What is the starting design, and how does it sit on its target? The design is a nanobody, a single antibody domain of 115 residues, and the target is a bacterial octanoyltransferase, an enzyme that transfers an octanoyl group during the making of lipoic acid. The structures here are predicted, and the binding changes come from a computational model that scores those predicted interfaces, so nothing has been measured. Both chains are numbered sequentially from the first residue shown.

Target sequence: MINEIVTKKFDAPQDYIEFSHIQENIHADVLKTGSPGYLLFLEYKDIFTIGRFAKNIDAKVDFIKSSRGGDITFHGIGQLIIYPILNIKSLGISLREYIDLMHNFLINFLNSKNISATRNKKGPGLWVDNHKISFLGVAVKKGITLHGISININCNLKNFKLINPCGDSNINVGNLRNLQNIKKEVLIQELENFFKKELSLYIS

Starting binder sequence: EVQLVESGGGLVQTGDSLRLSCAASGSTSGIRIMAWFRQAPGKQRELVARVGSDGYTYYADFAKVRFTISRDTAKQTVYLQMSSLRPEDTAVYYCAVVLTRERYWGQGTQVTVSS

The binder sits on two parts of the target: a stretch around Gly92 to Glu97, and the chain's C-terminal end, from Phe194 to Ser204, with Asn104 and Asn108 nearby. Charge pairs dominate. In the binder's CDR1, Arg32 forms a salt bridge with target Glu198, and Ile33 lies against target Tyr202. In CDR2, Arg50 pairs with Glu97, Asp54 pairs with Arg96, and Tyr56 and Tyr58 cover the loop around Gly92 and Ser94. In CDR3, Glu102 pairs with Lys197, while Arg103 hydrogen-bonds to the target backbone at Ser200, Leu201 and Ile203. Val98 rests on Leu201, and the framework residue Arg45 adds a backbone hydrogen bond to Ser204.

What does the first step, R101M, do in the binder's CDR3? Predicted binding is stronger, and the edit is carried into the running best. Arg101 lies against target Asn108 without forming a salt bridge. Met101 keeps that contact and adds one with Phe194. A likely reason is that an uncharged, greasy side chain suits the aromatic ring of Phe194.

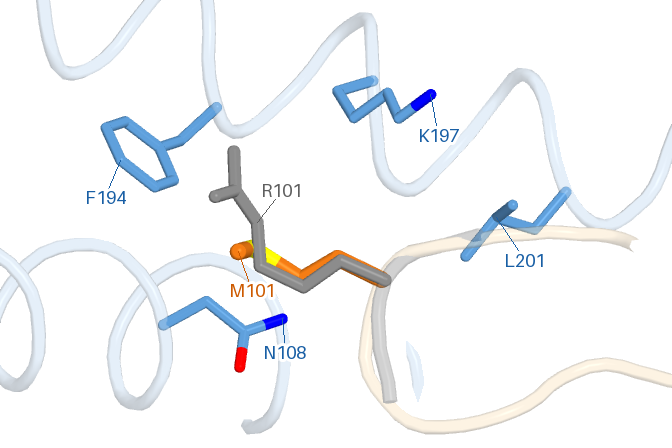
Close-up of R101M, with the old side chain in gray, the new one in orange and target residues Asn108, Phe194, Lys197 and Leu201 in blue. Throughout, dashed lines are the polar contacts of just the one model drawn; a bond that most other predictions lack is treated as absent in the text.

In CDR2, how does R50K compare, one positive side chain for another? It is inferior by the score, and the running best stays as it is. Arg50 hydrogen-bonds to the backbone of target Gly92 and Tyr202, pairs with Glu97 and lies against Tyr202. Lys50 keeps the hydrogen bonds and the salt bridge but loses the packing on Tyr202. Elsewhere, the salt bridge between Glu102 and Lys197 disappears. Perhaps lysine's single charged amine is a poorer match here than arginine's broader charged group.

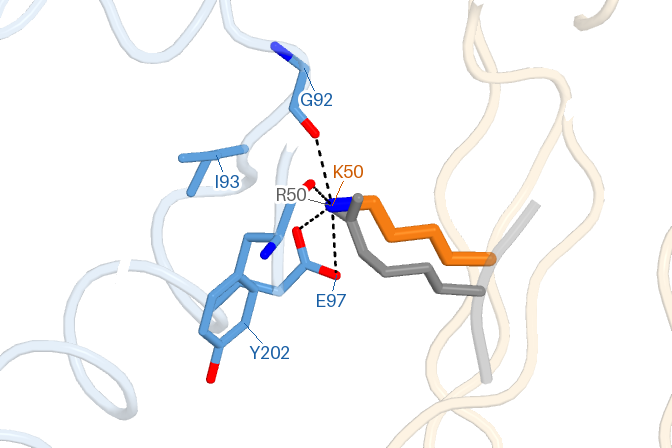
Close-up of R50K with target residues Gly92, Ile93, Glu97 and Tyr202.

What follows from Y56T, also in CDR2? Predicted binding is much weaker, so the edit is dropped. Tyr56 hydrogen-bonds to target Ser94 and covers Ser94, Arg96 and Glu97. Thr56 reaches only Arg96. The salt bridge from Glu102 to Lys197 is lost as well, and Asp54 now lies near target Asp100, which has the same charge. Threonine is probably too small to cover what the tyrosine ring covered.

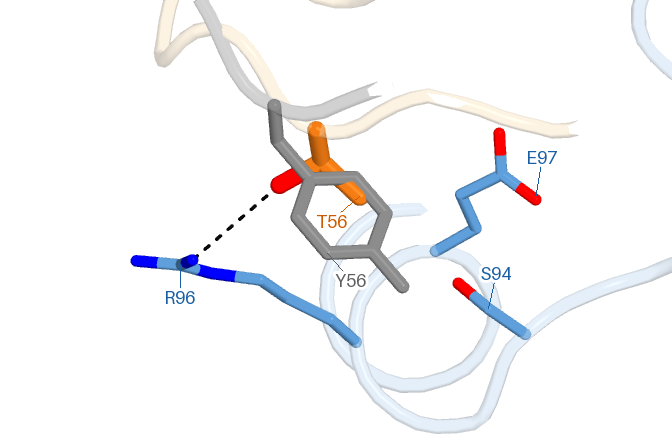
Close-up of Y56T with target residues Ser94, Arg96 and Glu97.

And if the same tyrosine becomes a histidine, as in Y56H? This step is disfavored by the calculation, and Tyr56 stays. His56 still touches Ser94 and Glu97 and gains a hydrogen bond to the backbone of Gly92, but it no longer contacts Arg96. Around it, two salt bridges vanish: Arg50 with Glu97, and Asp54 with Arg96. The smaller ring may not support the neighboring charge pairs as tyrosine does.

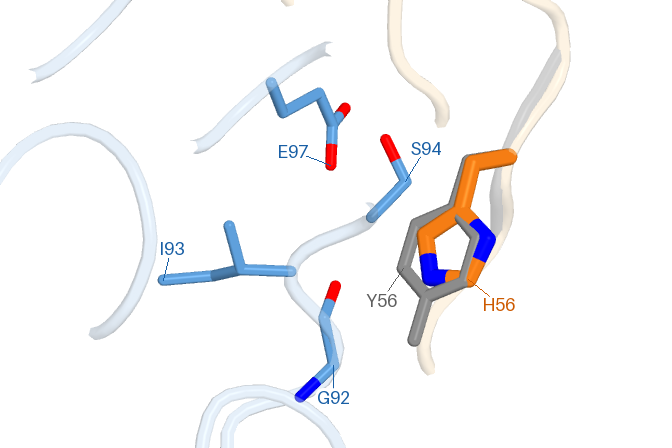
Close-up of Y56H, the old binder laid onto the new pose, with target residues Gly92, Ile93, Ser94 and Glu97.

What about a larger aromatic ring at that position, Y56W? Computed binding goes down, and the running best is unchanged. Trp56 lies against Arg96 but loses both contacts with Ser94 and the one with Glu97. Asp54 again comes near target Asp100, and Arg45 loses its backbone hydrogen bond to Ser204. Since tryptophan is aromatic too, a ring alone seems not to be enough; tyrosine's size and hydroxyl group probably both matter.

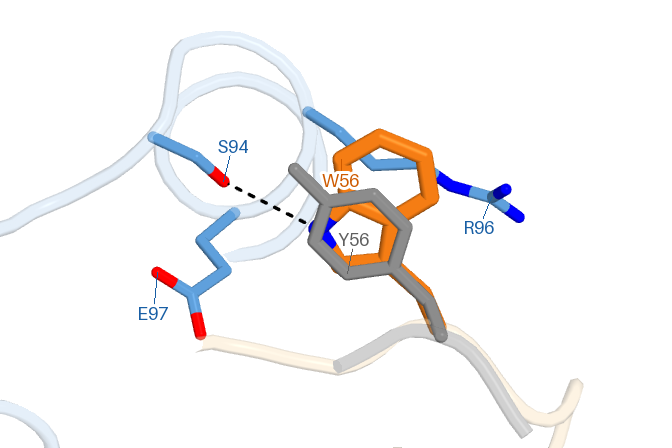
Close-up of Y56W with target residues Ser94, Arg96 and Glu97.

Back at position 50, what does R50N bring? Predicted binding is far weaker, and Arg50 is kept. The model does not settle on a reliable placement for this variant, so it offers no new contacts to read. What is at stake is clear from the running best: the pairing with Glu97, the hydrogen bonds to the backbone of Gly92 and Tyr202, and the packing on Tyr202. Asparagine is short and uncharged, so it cannot replace the salt bridge.

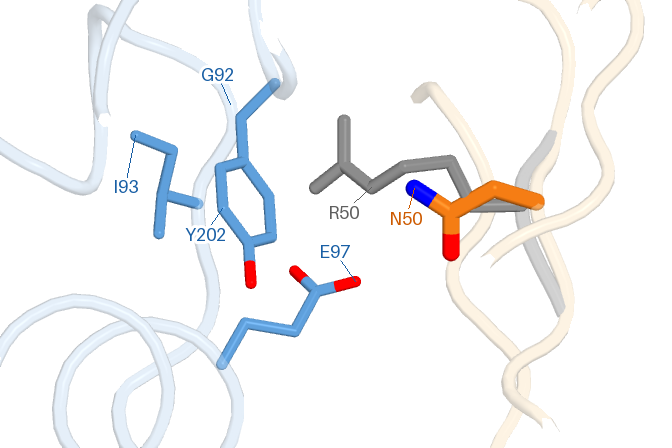
Close-up of R50N, the variant laid onto the earlier design's pose, with target residues Gly92, Ile93, Glu97 and Tyr202.

Can an aromatic side chain take that place, as in R50F? By the score this edit is greatly inferior, and it is not kept. Once more the predicted pose is too uncertain to interpret contact by contact. Phenylalanine has the bulk to lie against target Tyr202, but it carries no charge for Glu97 and cannot hydrogen-bond through its side chain, which probably costs more than the bulk returns.

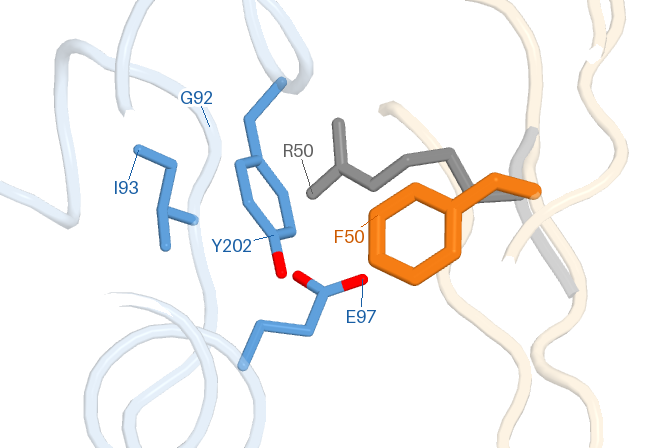
Close-up of R50F, the variant laid onto the earlier design's pose, with target residues Gly92, Ile93, Glu97 and Tyr202.

How does Y58H fare, a little further along CDR2? Predicted binding is reduced, and the running best stands. In that design Tyr58 touches target Gly92, Ser94 and Glu97. His58 gains a hydrogen bond to the backbone of Gly92 but gives up Ser94 and Glu97. Two hydrogen bonds also go at the target's C-terminal end: Arg45 to Ser204, and Arg103 to the backbone of Ile203. The new bond appears not to make up for the contacts lost.

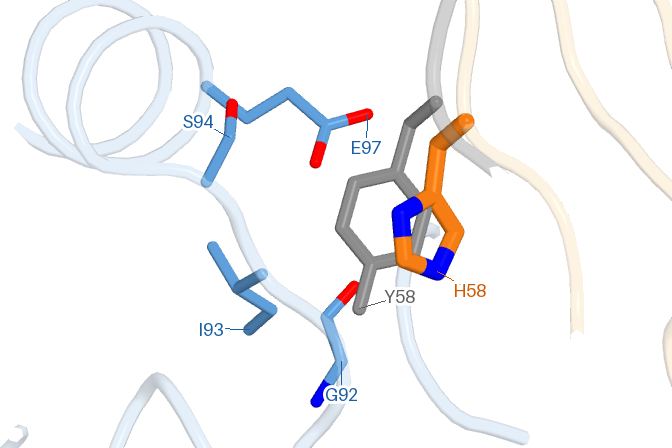
Close-up of Y58H with target residues Gly92, Ile93, Ser94 and Glu97.

In CDR1, what does the small trim I33V change? The calculation disfavors it, and Ile33 remains. Ile33 lies against the ring of target Tyr202, while Val33 has no lasting contact with the target. The backbone hydrogen bond from Arg45 to Ser204 is lost too. Valine is greasy like isoleucine but one carbon smaller, so lost reach is the likely cause.

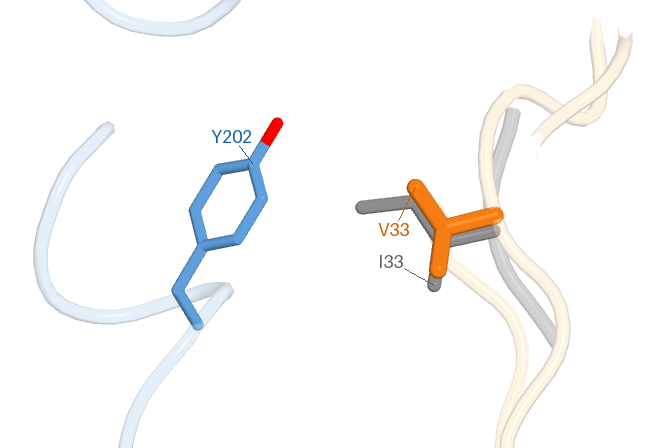
Close-up of I33V with target residue Tyr202.

What if position 58 takes a small polar residue, Y58S? Predicted binding is improved, and this edit joins Met101 in the running best. Tyr58's packing on Gly92, Ser94 and Glu97 is exchanged for a single hydrogen bond from Ser58 to Glu97. The count of contacts falls, so packing alone does not explain the gain. One possibility is that a small polar group suits the charged Glu97 better than a bulky ring does.

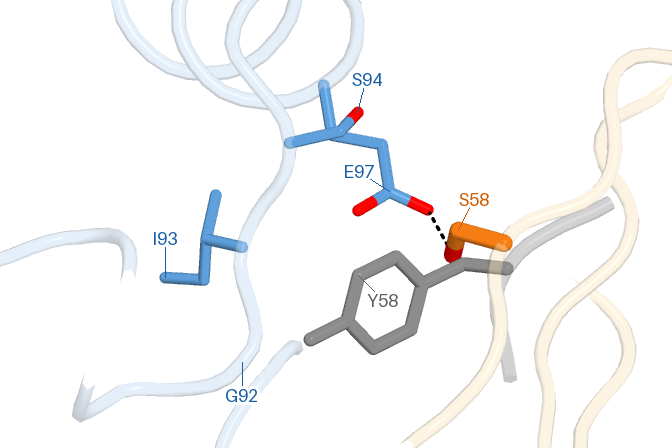
Close-up of Y58S with target residues Gly92, Ile93, Ser94 and Glu97.

With Ser58 in place, what does M101R do, restoring the original arginine? Predicted binding is about the same, and the running best keeps Met101. Arg101 touches Asn108 and Phe194, just as Met101 does, and the only listed loss is Tyr56's packing on Ser94. The similar contacts fit the similar score. They also suggest that the advantage of methionine seen earlier depends on the rest of the design.

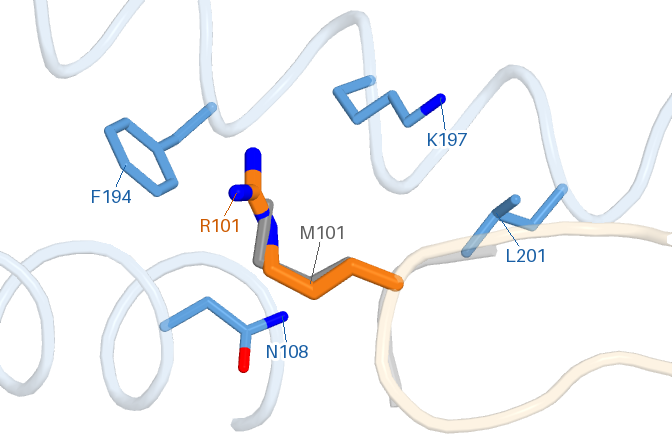
Close-up of M101R with target residues Asn108, Phe194, Lys197 and Leu201.

Near the end of CDR3, what happens with R103S? The variant scores as the weaker binder, and Arg103 stays. Arg103 hydrogen-bonds to the target backbone at Ser200, Leu201 and Ile203 and lies along Leu201. Ser103 keeps only a faint touch on Leu201. The salt bridge between Glu102 and Lys197 goes too, although Met101 gains a backbone hydrogen bond to Lys197 and Trp105 now meets Ser204. Serine is polar but probably too short to do arginine's work.

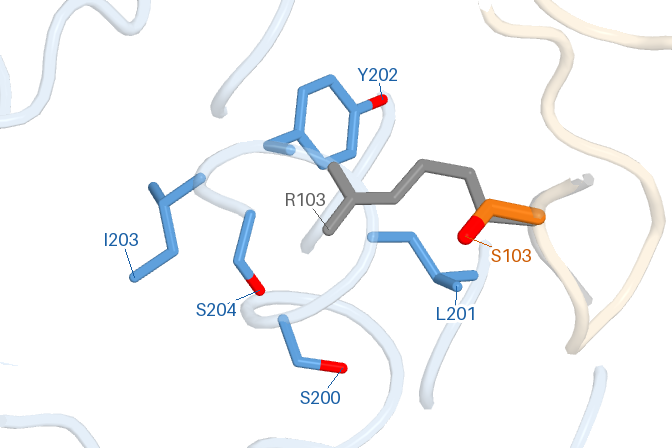
Close-up of R103S with target residues Ser200, Leu201, Tyr202, Ile203 and Ser204.

What does R32N do in CDR1? Predicted binding is much reduced, and the edit is rejected. Arg32 holds a salt bridge with target Glu198. For Asn32 the model gives no placement it can trust, so the new contacts are unknown. Asparagine has no charge to offer Glu198, and that loss is the simplest explanation.

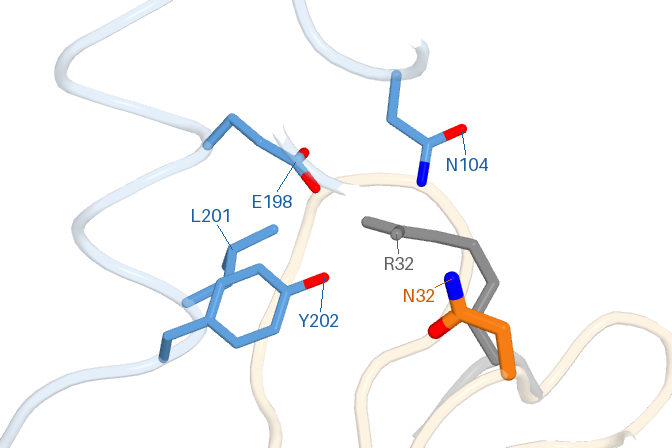
Close-up of R32N, the variant laid onto the earlier design's pose, with target residues Asn104, Glu198, Leu201 and Tyr202.

And D54P, in CDR2? Computed binding drops sharply, so Asp54 stays. Asp54 forms a salt bridge with target Arg96; Pro54 makes no dependable contact with the target at all. Proline has neither charge nor a polar side chain, so Arg96 is presumably left without its partner.

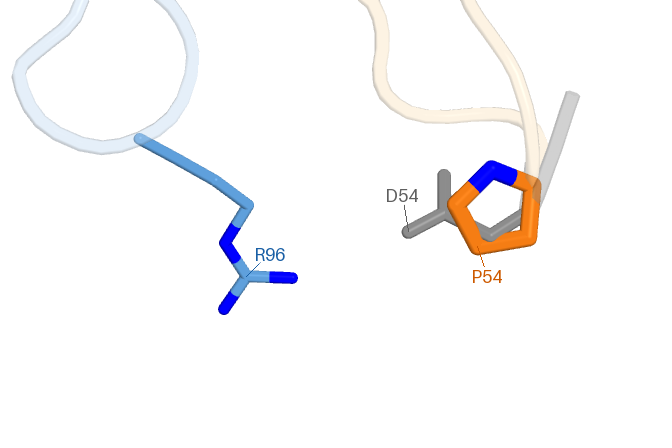
Close-up of D54P with target residue Arg96.

If position 103 becomes greasy instead, as in R103I, what is the result? Predicted binding is weaker, and the running best does not change. Ile103 still lies against Leu201, but all three hydrogen bonds to the target backbone are gone. Trp105 gains a contact with Ser204, and Tyr56 loses its packing on Ser94. Because the Leu201 contact survives, the missing hydrogen bonds are the likelier cost.

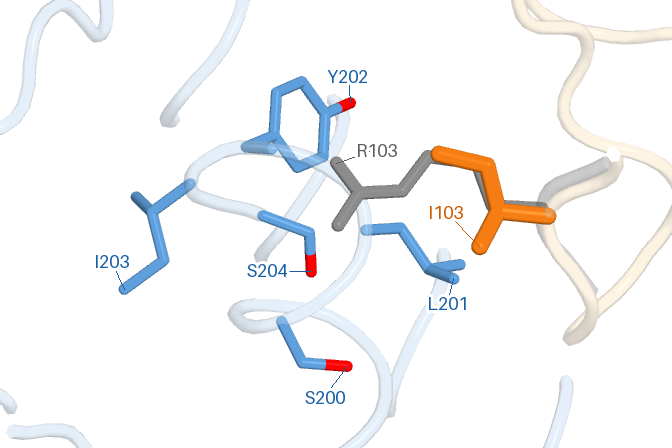
Close-up of R103I with target residues Ser200, Leu201, Tyr202, Ile203 and Ser204.

What does T100G do, next to Met101 in CDR3? The calculation favors it, and the edit enters the running best. Thr100 only grazes target Asn108, Glu198 and Leu201, and Gly100 grazes Leu201 alone. Met101 gains a backbone hydrogen bond to Lys197, while Tyr56 loses its packing on Ser94. The contacts do not fully explain this result, since the same new hydrogen bond also appears with R103S, which scores worse.

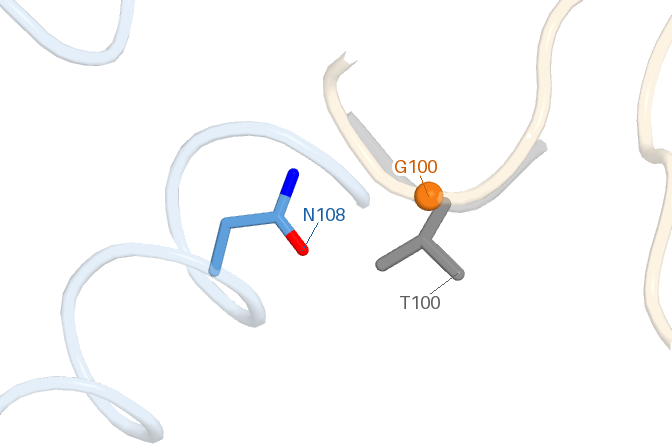
Close-up of T100G with target residue Asn108.

Which design is the overall best, then? It is the start plus R101M+Y58S+T100G, and its predicted binding is much stronger than the starting design's.

Final binder sequence: EVQLVESGGGLVQTGDSLRLSCAASGSTSGIRIMAWFRQAPGKQRELVARVGSDGYTSYADFAKVRFTISRDTAKQTVYLQMSSLRPEDTAVYYCAVVLGMERYWGQGTQVTVSS

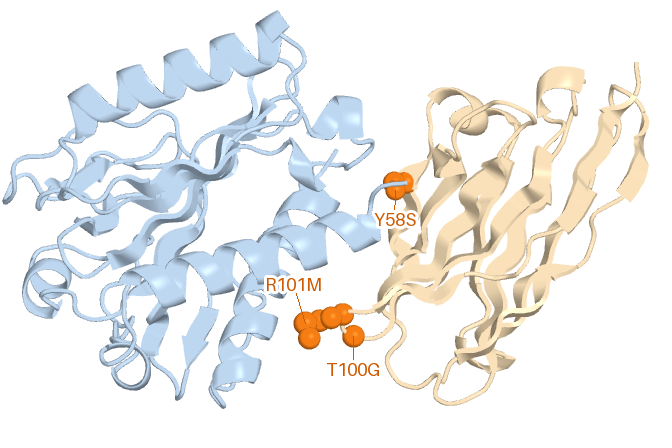
The whole final complex, with the target in pale blue, the binder in pale orange and the side chains that differ from the start as orange spheres.

So what does this target want from a binder? The predictions favor matched charges first. They favor arginine at 32 to face Glu198 and aspartate at 54 to face Arg96, though each was tested with only one replacement. At 50 they favor arginine, which faces Glu97 and the backbone of Gly92 and Tyr202; lysine is weaker, and the uncharged asparagine and phenylalanine are much weaker. Position 103 also calls for arginine, to hydrogen-bond to the backbone near the C-terminal end, because neither a short polar nor a greasy side chain replaces it.

Shape matters as well. Position 56 favors tyrosine over threonine, histidine and tryptophan, and position 33 favors isoleucine over valine against Tyr202. At 58, small and polar serine beats both tyrosine and histidine. Glycine at 100 is favored for reasons the contacts leave open, and methionine at 101 helps in the starting design but makes little difference once Ser58 is present. Glu102 was never edited, so its salt bridge with Lys197 is a reasonable feature to keep rather than a tested one. What the predictions advise against is removing a charge that has a partner on the target, shortening a side chain that reaches the target, or assuming that more contacts mean stronger binding.